# Substitutions in a nanobody directed at a putative zinc protease domain

The target was a putative ATP-dependent zinc protease domain-containing protein from Gammaproteobacteria.

Target sequence: MSNLACVPFKQVATAFALCTALFATGAMANQPQIYGLHEKVSLHELALELPAKLDTGAETASLSAKNIQVFKRDGGEWVRFQLGMKDAEEAQIIEKPLARMSYIKRRADDRKPGDKQLYSARPVIEMDICVGNELKSIEVNLTDRSAFEYPLLIGSSALKEFNAAVSPGVRYSAGQPSCTQTS

Starting nanobody, numbered sequentially along the chain: QVQLVESGGGLVQAGDSLRLSCAASGRTFSRYNMGWFRQALGKEREFVAVIYTYRGRTYYTDSVKGRFTISRDNAKNTVYLQMNSLKPEDTAVYYCARFDILIPGRYYDPGLYDYWGQGTQVTVSS

Predicted structure:
């Protein structure tokens, strides 16, 4: 006469532990990476470190390039370019698949008299970018930025991929790019 | 036309060092990226090392990292492969090759390279 439902506490404790685990998991998923307005970035595929400006006001990243040519290869479109560094001795010709064309409306005061072009066309490629120990494939448009201090601009789309928050009070806080590749 | 001529191969014992040289003919050597490949008997040609003209960047296959060093001398139109701590499994014909257009991630692919040397034999006895 002692068949007893005397184990409600163990079931309550189990349910409690599950709820606690769910809260801990959720909290860890909400931590962004903190970067400065400027970071060292590696173009991983090129083993090239560049200073980059992190610009939350731009959507698409931009990489400085010169002699930009779109062409067809093997039934697809490709881009041939050289890096548009301040040092003109960077003569290496690079080819990558074209991801898409981006058309950017030109401001009227940037056009010369008789200039009929309303849009500036920029090829877009995918580039493997390393910031700190985070490696992501992002889209970058190609344009000549050789007159600007930063050859690489990281936009909001890429910052989302990095789960990044930008702090104006820091610079180069991610340190030296140190990504390890797994194929 | 361009010719690539390897030299410095030979028979050595395990643990020894060798330096391979690849002399390039023709103009504009400094514009080209240079690589070394090797082919062991009964195997396919495999990537060993590359040196870019762009900032002198180098890449190595995993089995030679820390033992082999690729370098170049643009004044002599020559690329080198310094091979230290040689092992019997390094036995192969070593080929010098070049390319001018960088397609990222493809430096290990022989199809990237447009000119090849005749090769030099390296034999490492145990």

All structures and outcomes described here were computed, and none was measured in an experiment.

## CDR2 and the target's A47–E49 strand

The first variant, Y59M in CDR2, ranked about level with the starting design, which remained the current lead. The tyrosine had rested against target A47 and hydrogen-bonded to its backbone, whereas methionine made no lasting contact. Those interactions therefore seemed dispensable in this pose.

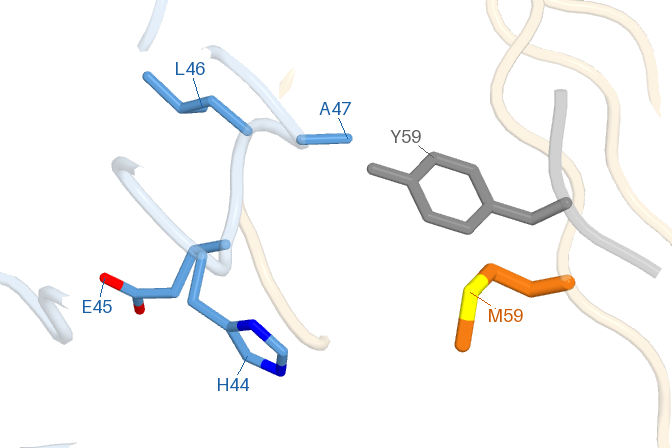
Y59M near target H44, E45, L46 and A47, with the old side chain in gray, the new one in orange and target residues in blue. Each close-up shows one of several predicted models, with close polar atoms joined by dashes; a bond that most other predictions lack is treated as absent in the text.

R55H/P104F, spanning CDR2 and CDR3, ranked far worse. R55 had lain against target L48, and P104 against target E45, I94 and K96, but the variant could not be placed reliably. Replacing a compact, rigid proline with phenylalanine may have disturbed CDR3, although the histidine could also have been responsible.

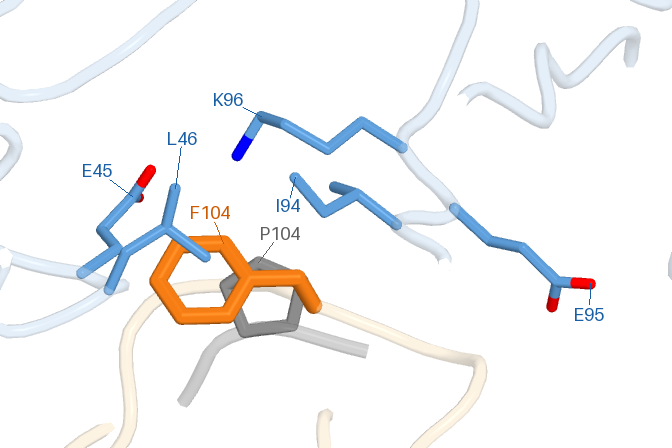
P104F with target E45, L46, I94, E95 and K96.

R55E left the ranking essentially unchanged and was not kept. Like arginine, glutamate touched target L48, and it added a hydrogen bond to the backbone of target E49. Tolerance of this charge reversal suggested that position 55 did not need a positive charge.

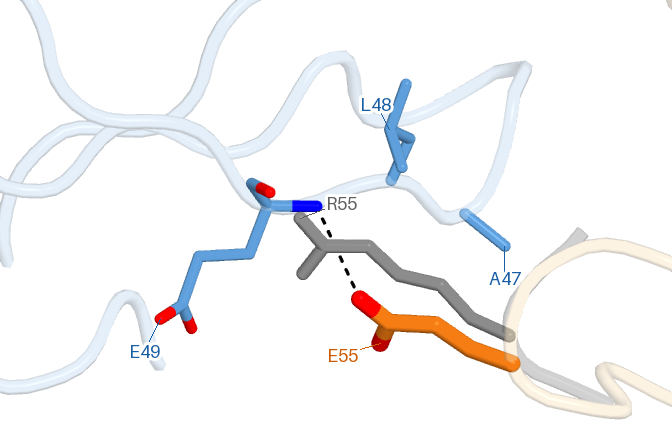
R55E with target A47, L48 and E49, the old binder superimposed on the new pose.

Y54K, also in CDR2, ranked much worse than the current lead. The tyrosine had leaned on target L48, and with lysine no dependable pose emerged. A positive charge may have been poorly accommodated beside that nonpolar side chain.

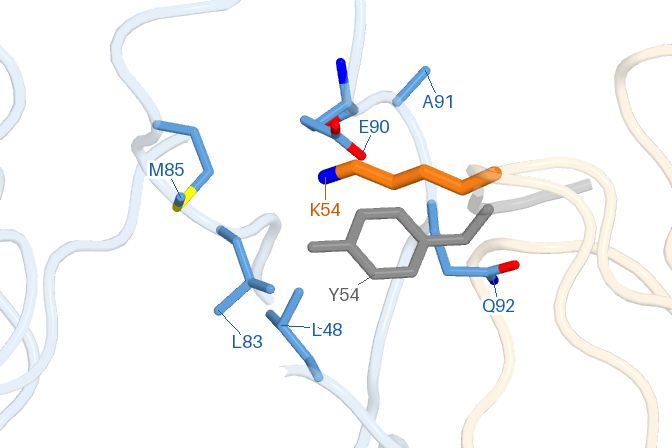
Y54K near target L48, M85 and E90–Q92, the variant superimposed on the earlier design's pose.

## CDR3 and the target's Q92–E95 segment

With L102A in CDR3, the design ranked far worse. Leucine had fitted against target Q92 and I94 while its backbone hydrogen-bonded to those of target I93 and E95. Alanine can make the same backbone bonds, yet the pose became uncertain, suggesting that the larger nonpolar side chain helped hold the pairing in place.

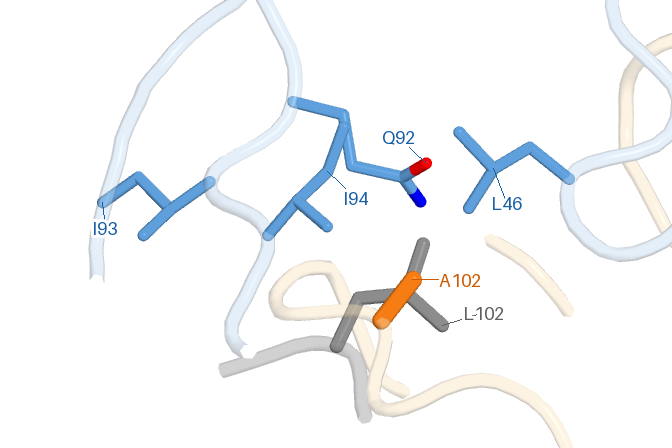
L102A with target L46, Q92, I93 and I94.

D100L, in the same loop, ranked better and became the current lead. The aspartate's backbone had hydrogen-bonded to target Q92, while leucine only grazed Q92 and I93. The whole pose shifted: binder Y32 gained a hydrogen bond to target E90, binder Y52 and Y54 settled against target A47, and binder L102 and P104 left target I94. The benefit probably came from this rearrangement, perhaps helped by removing a negative charge near an acidic stretch of the target.

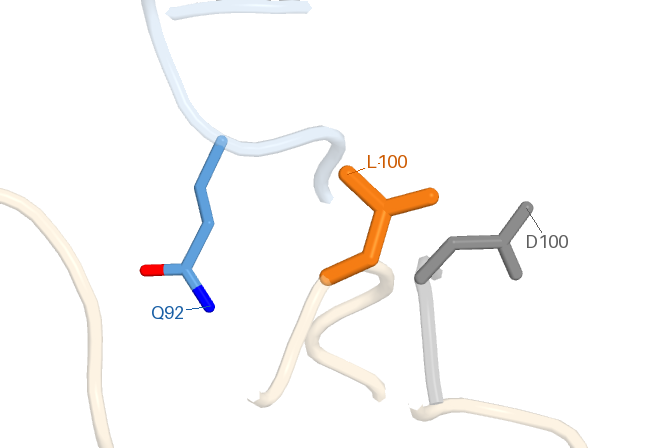
D100L beside target Q92.

## The CDR2 face and the adjoining CDR3

The CDR2 variant Y52R/T58A ranked far worse than the new lead. Y52 had covered target A47, but arginine only brushed L46 and A47, and the backbone hydrogen bond from position 58 to target Q181 disappeared. Binder L102 regained target I94, while binder Y32, R55 and R57 lost hydrogen bonds to target E90, P177 and H44, respectively. The disruption was widespread and could not be assigned to either substitution.

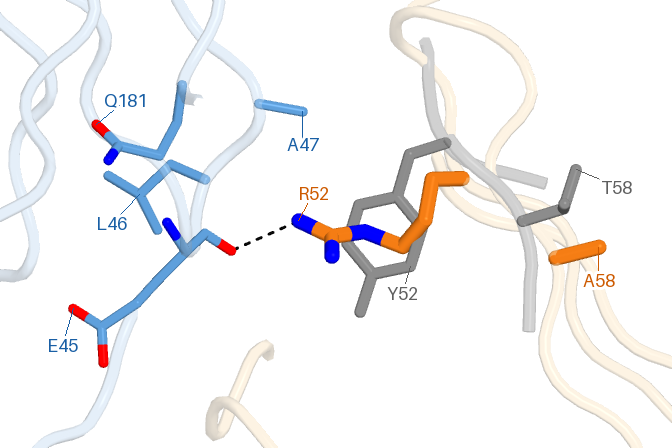
Y52R/T58A with target E45, L46, A47 and Q181.

Y59T/I101M, in CDR2 and CDR3, also ranked far worse. In the current lead, Y59 lay against target Q181 and I101 against target I93 and E95; the variant had no trustworthy pose. Flexible methionine may have fitted less well than branched isoleucine. However, the earlier tolerance of Y59M came before the pose shifted, so Y59T could not be ruled out as the cause.

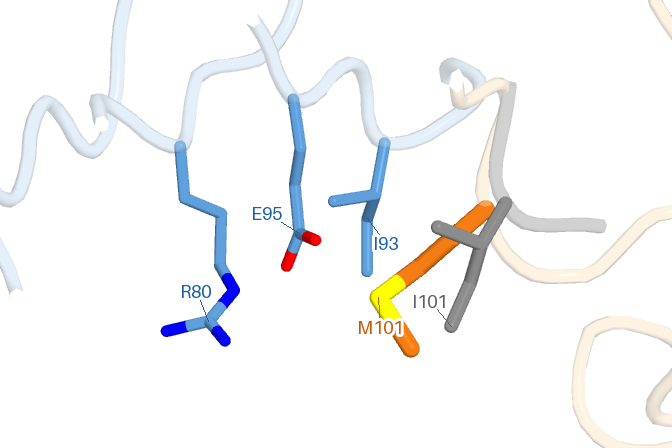
I101M with target R80, I93 and E95.

Y52I ranked worse, and the current lead was retained. Isoleucine gave up the tyrosine's contact with target A47 and only skimmed target Q92. As the pose moved, binder Y32 lost target E90, and binder Y54 traded target A47 and E49 for Q92. New contacts from binder R57 to target A47 and binder P104 to target I94 evidently did not compensate. Nonpolar character alone seemed insufficient at position 52, where a broad ring may have steadied the pose.

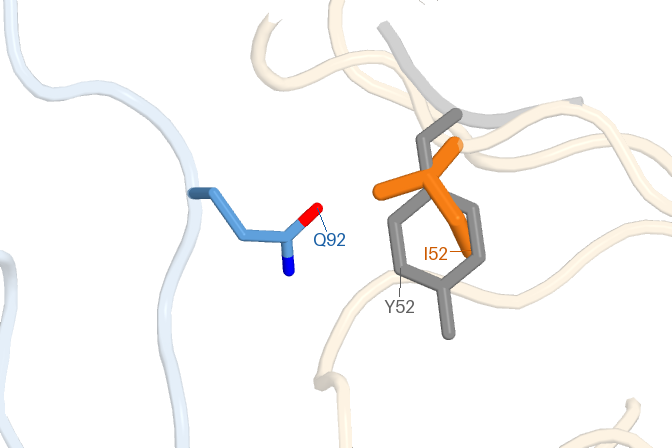
Y52I beside target Q92, the old binder superimposed on the new pose.

Y54S made no appreciable difference to the ranking and was set aside. Tyrosine had stretched across target A47, L48 and E49, hydrogen-bonding to E49, whereas serine simply bonded to the A47 backbone. The ring thus appeared optional in this pose, and the earlier Y54K result may have owed more to lysine's charge or length than to the missing tyrosine.

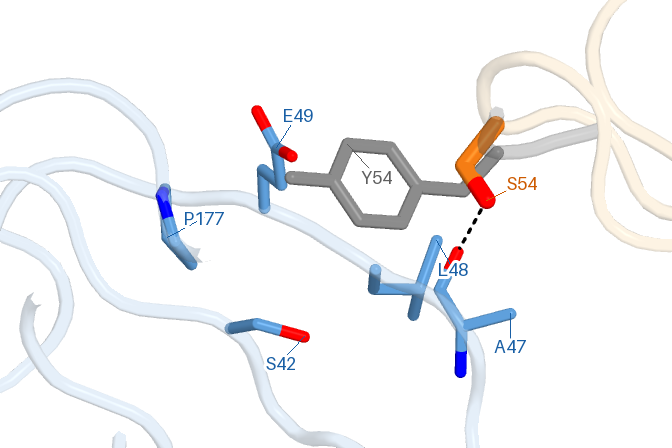
Y54S with target S42, A47, L48, E49 and P177.

The CDR3 variant I101E ranked far worse. Isoleucine had nestled against target I93 and E95, and glutamate left no credible pose. An acid here would plausibly both sacrifice nonpolar contact and be repelled by E95.

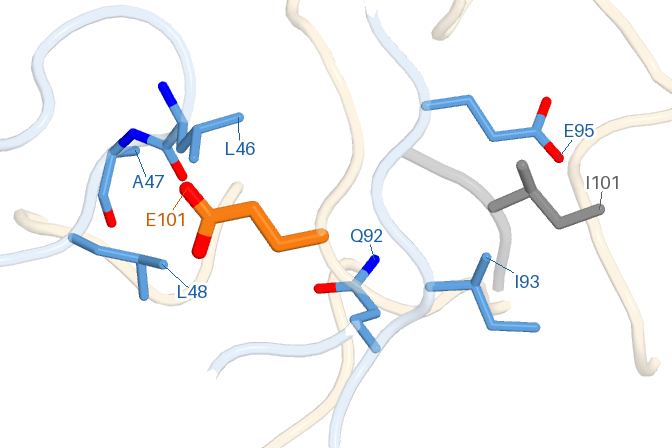
I101E near target L46–L48, Q92, I93 and E95, the variant superimposed on the earlier design's pose.

## CDR1 and the surrounding loops

R31H/Y52K, in CDR1 and CDR2, ranked much worse. R31 had only lightly touched target E89, E90 and Q92, Y52 had rested on target A47, and the variant's placement was unreliable. The result agreed with the other replacements of Y52, although losing arginine beside the target's glutamates could also have mattered.

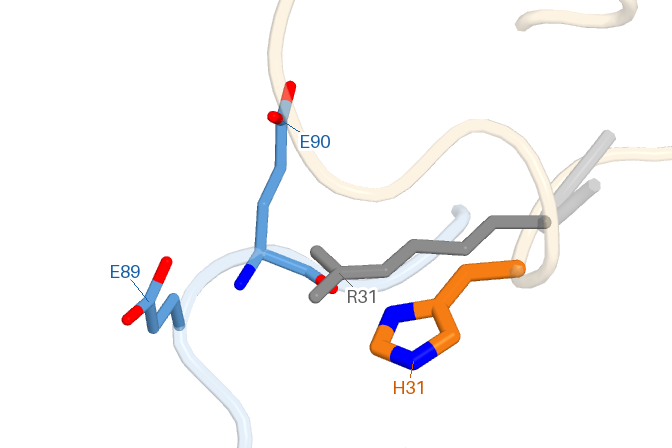
R31H with target E89 and E90.

For T58Y/I103H, in CDR2 and CDR3, the ranking was again far worse. The backbone of T58 had bonded to target Q181, and I103 had sat against target W78 and E95. No convincing pose remained. Either added bulk at 58 or a more polar side chain beside the tryptophan could have accounted for this.

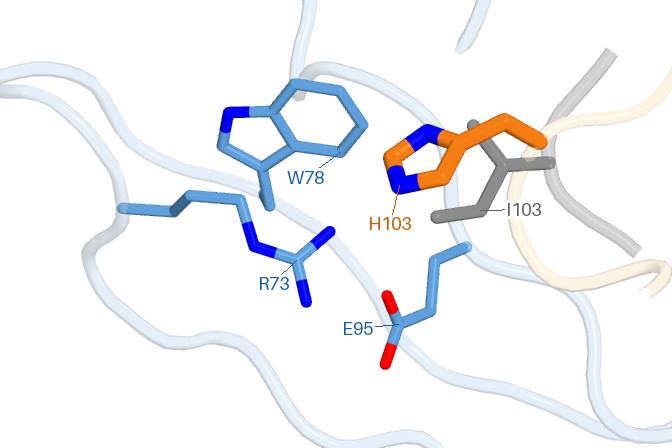
I103H with target R73, W78 and E95.

Y32F/R55M, in CDR1 and CDR2, ranked better and took over as the current lead. Phenylalanine lacked the hydroxyl for hydrogen bonding to target E90 but lay along E90, A91 and Q92, adding A91 to the tyrosine's contacts. Methionine exchanged arginine's salt bridge with target E49 and hydrogen bond to the backbone of target P177 for nonpolar contact with target A47. Elsewhere, binder Y54 let go of target E49, while binder R31 and R98 formed salt bridges with target D87 and E90, respectively. Better packing and these new charge pairs may have outweighed the losses, but neither substitution was tested alone.

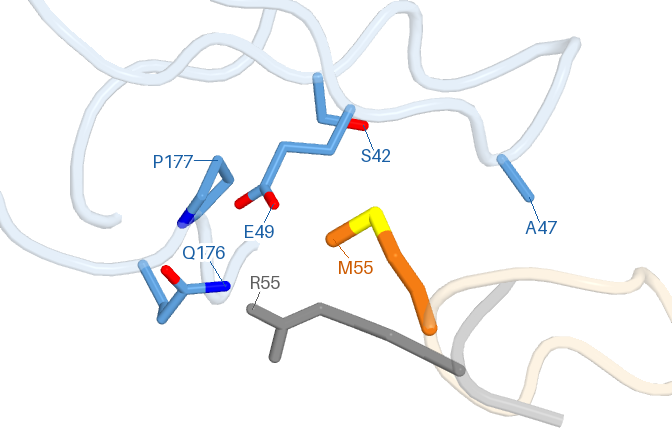
R55M with target S42, A47, E49, Q176 and P177.

F32L ranked far worse than this lead. Leucine kept no stable hold on the target's E90–Q92 loop, where phenylalanine had lain. The salt bridge from binder R31 to target D87 and the backbone bond from binder L100 to target I93 also vanished. Since both tyrosine and phenylalanine had covered this loop, a flat aromatic ring seemed to be the important feature.

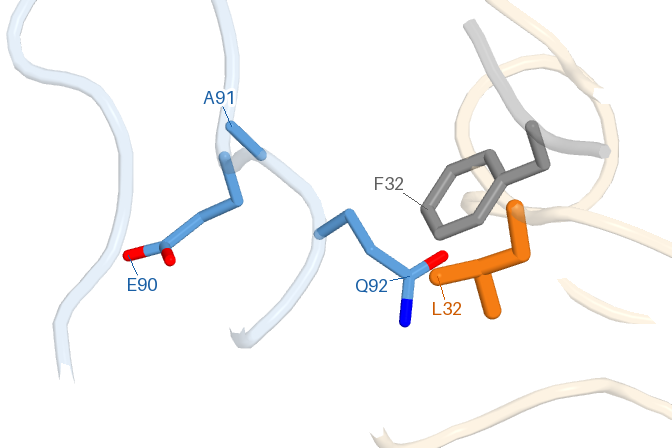
F32L with target E90, A91 and Q92.

R57Y/F99L, in CDR2 and CDR3, ranked better and became the current lead. Tyrosine preserved arginine's contacts with target H44, A47 and Q181, including a hydrogen bond to H44, though not the one to its backbone. Position 99 lost its backbone hydrogen bond to target Q92, which leucine merely grazed. The contacts did not explain the gain, and neither substitution could be credited separately.

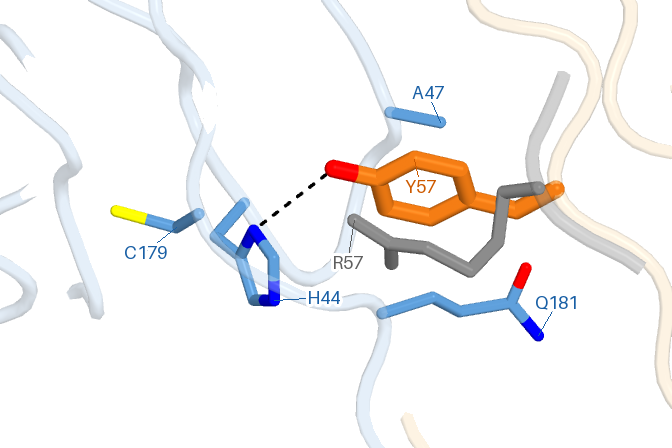
R57Y with target H44, A47, C179 and Q181.

## The resulting interface

The best design carried Y32F/R55M/R57Y/F99L/D100L. It ranked far better than the starting nanobody, and its interface was predicted with confidence.

Final sequence: QVQLVESGGGLVQAGDSLRLSCAASGRTFSRFNMGWFRQALGKEREFVAVIYTYMGYTYYTDSVKGRFTISRDNAKNTVYLQMNSLKPEDTAVYYCARLLILIPGRYYDPGLYDYWGQGTQVTVSS

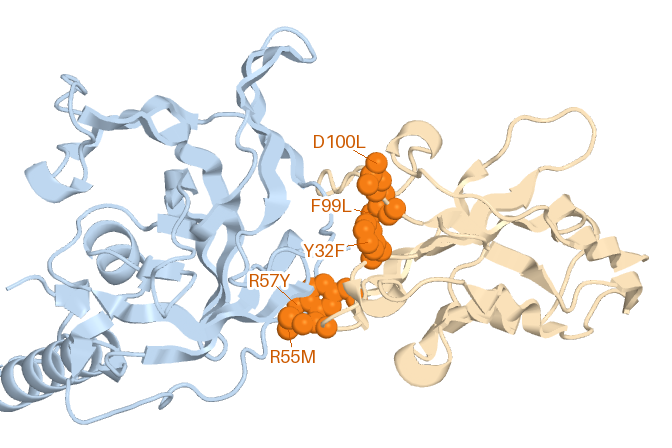
The whole final complex, with the target in pale blue, the binder in pale orange and side chains that differ from the start as orange spheres.

The predictions favored a nonpolar CDR3 paired backbone to backbone with target I93 and E95 through binder L100 and L102. Leucine was preferred to aspartate at binder position 100 and to alanine at 102, and isoleucine to glutamate at 101. Binder I103 against target W78 and P104 against target E45 and K96 completed this surface, though each was replaced only alongside another substitution.

On one side, the target's E89–Q92 loop favored an aromatic ring at binder position 32, with binder R31 and R98 ending up paired to target E89 and E90. On the other, the surface around target A47 favored tyrosine at binder position 52 and accommodated binder M55 and Y57, while binder T58 and Y59 reached target Q181. Position 55 accepted varied chemistry, and serine could stand in at 54.

The predictions argued against leucine at binder position 32, replacing Y52, lysine at 54, an acid at 100 or 101, and shortening L102.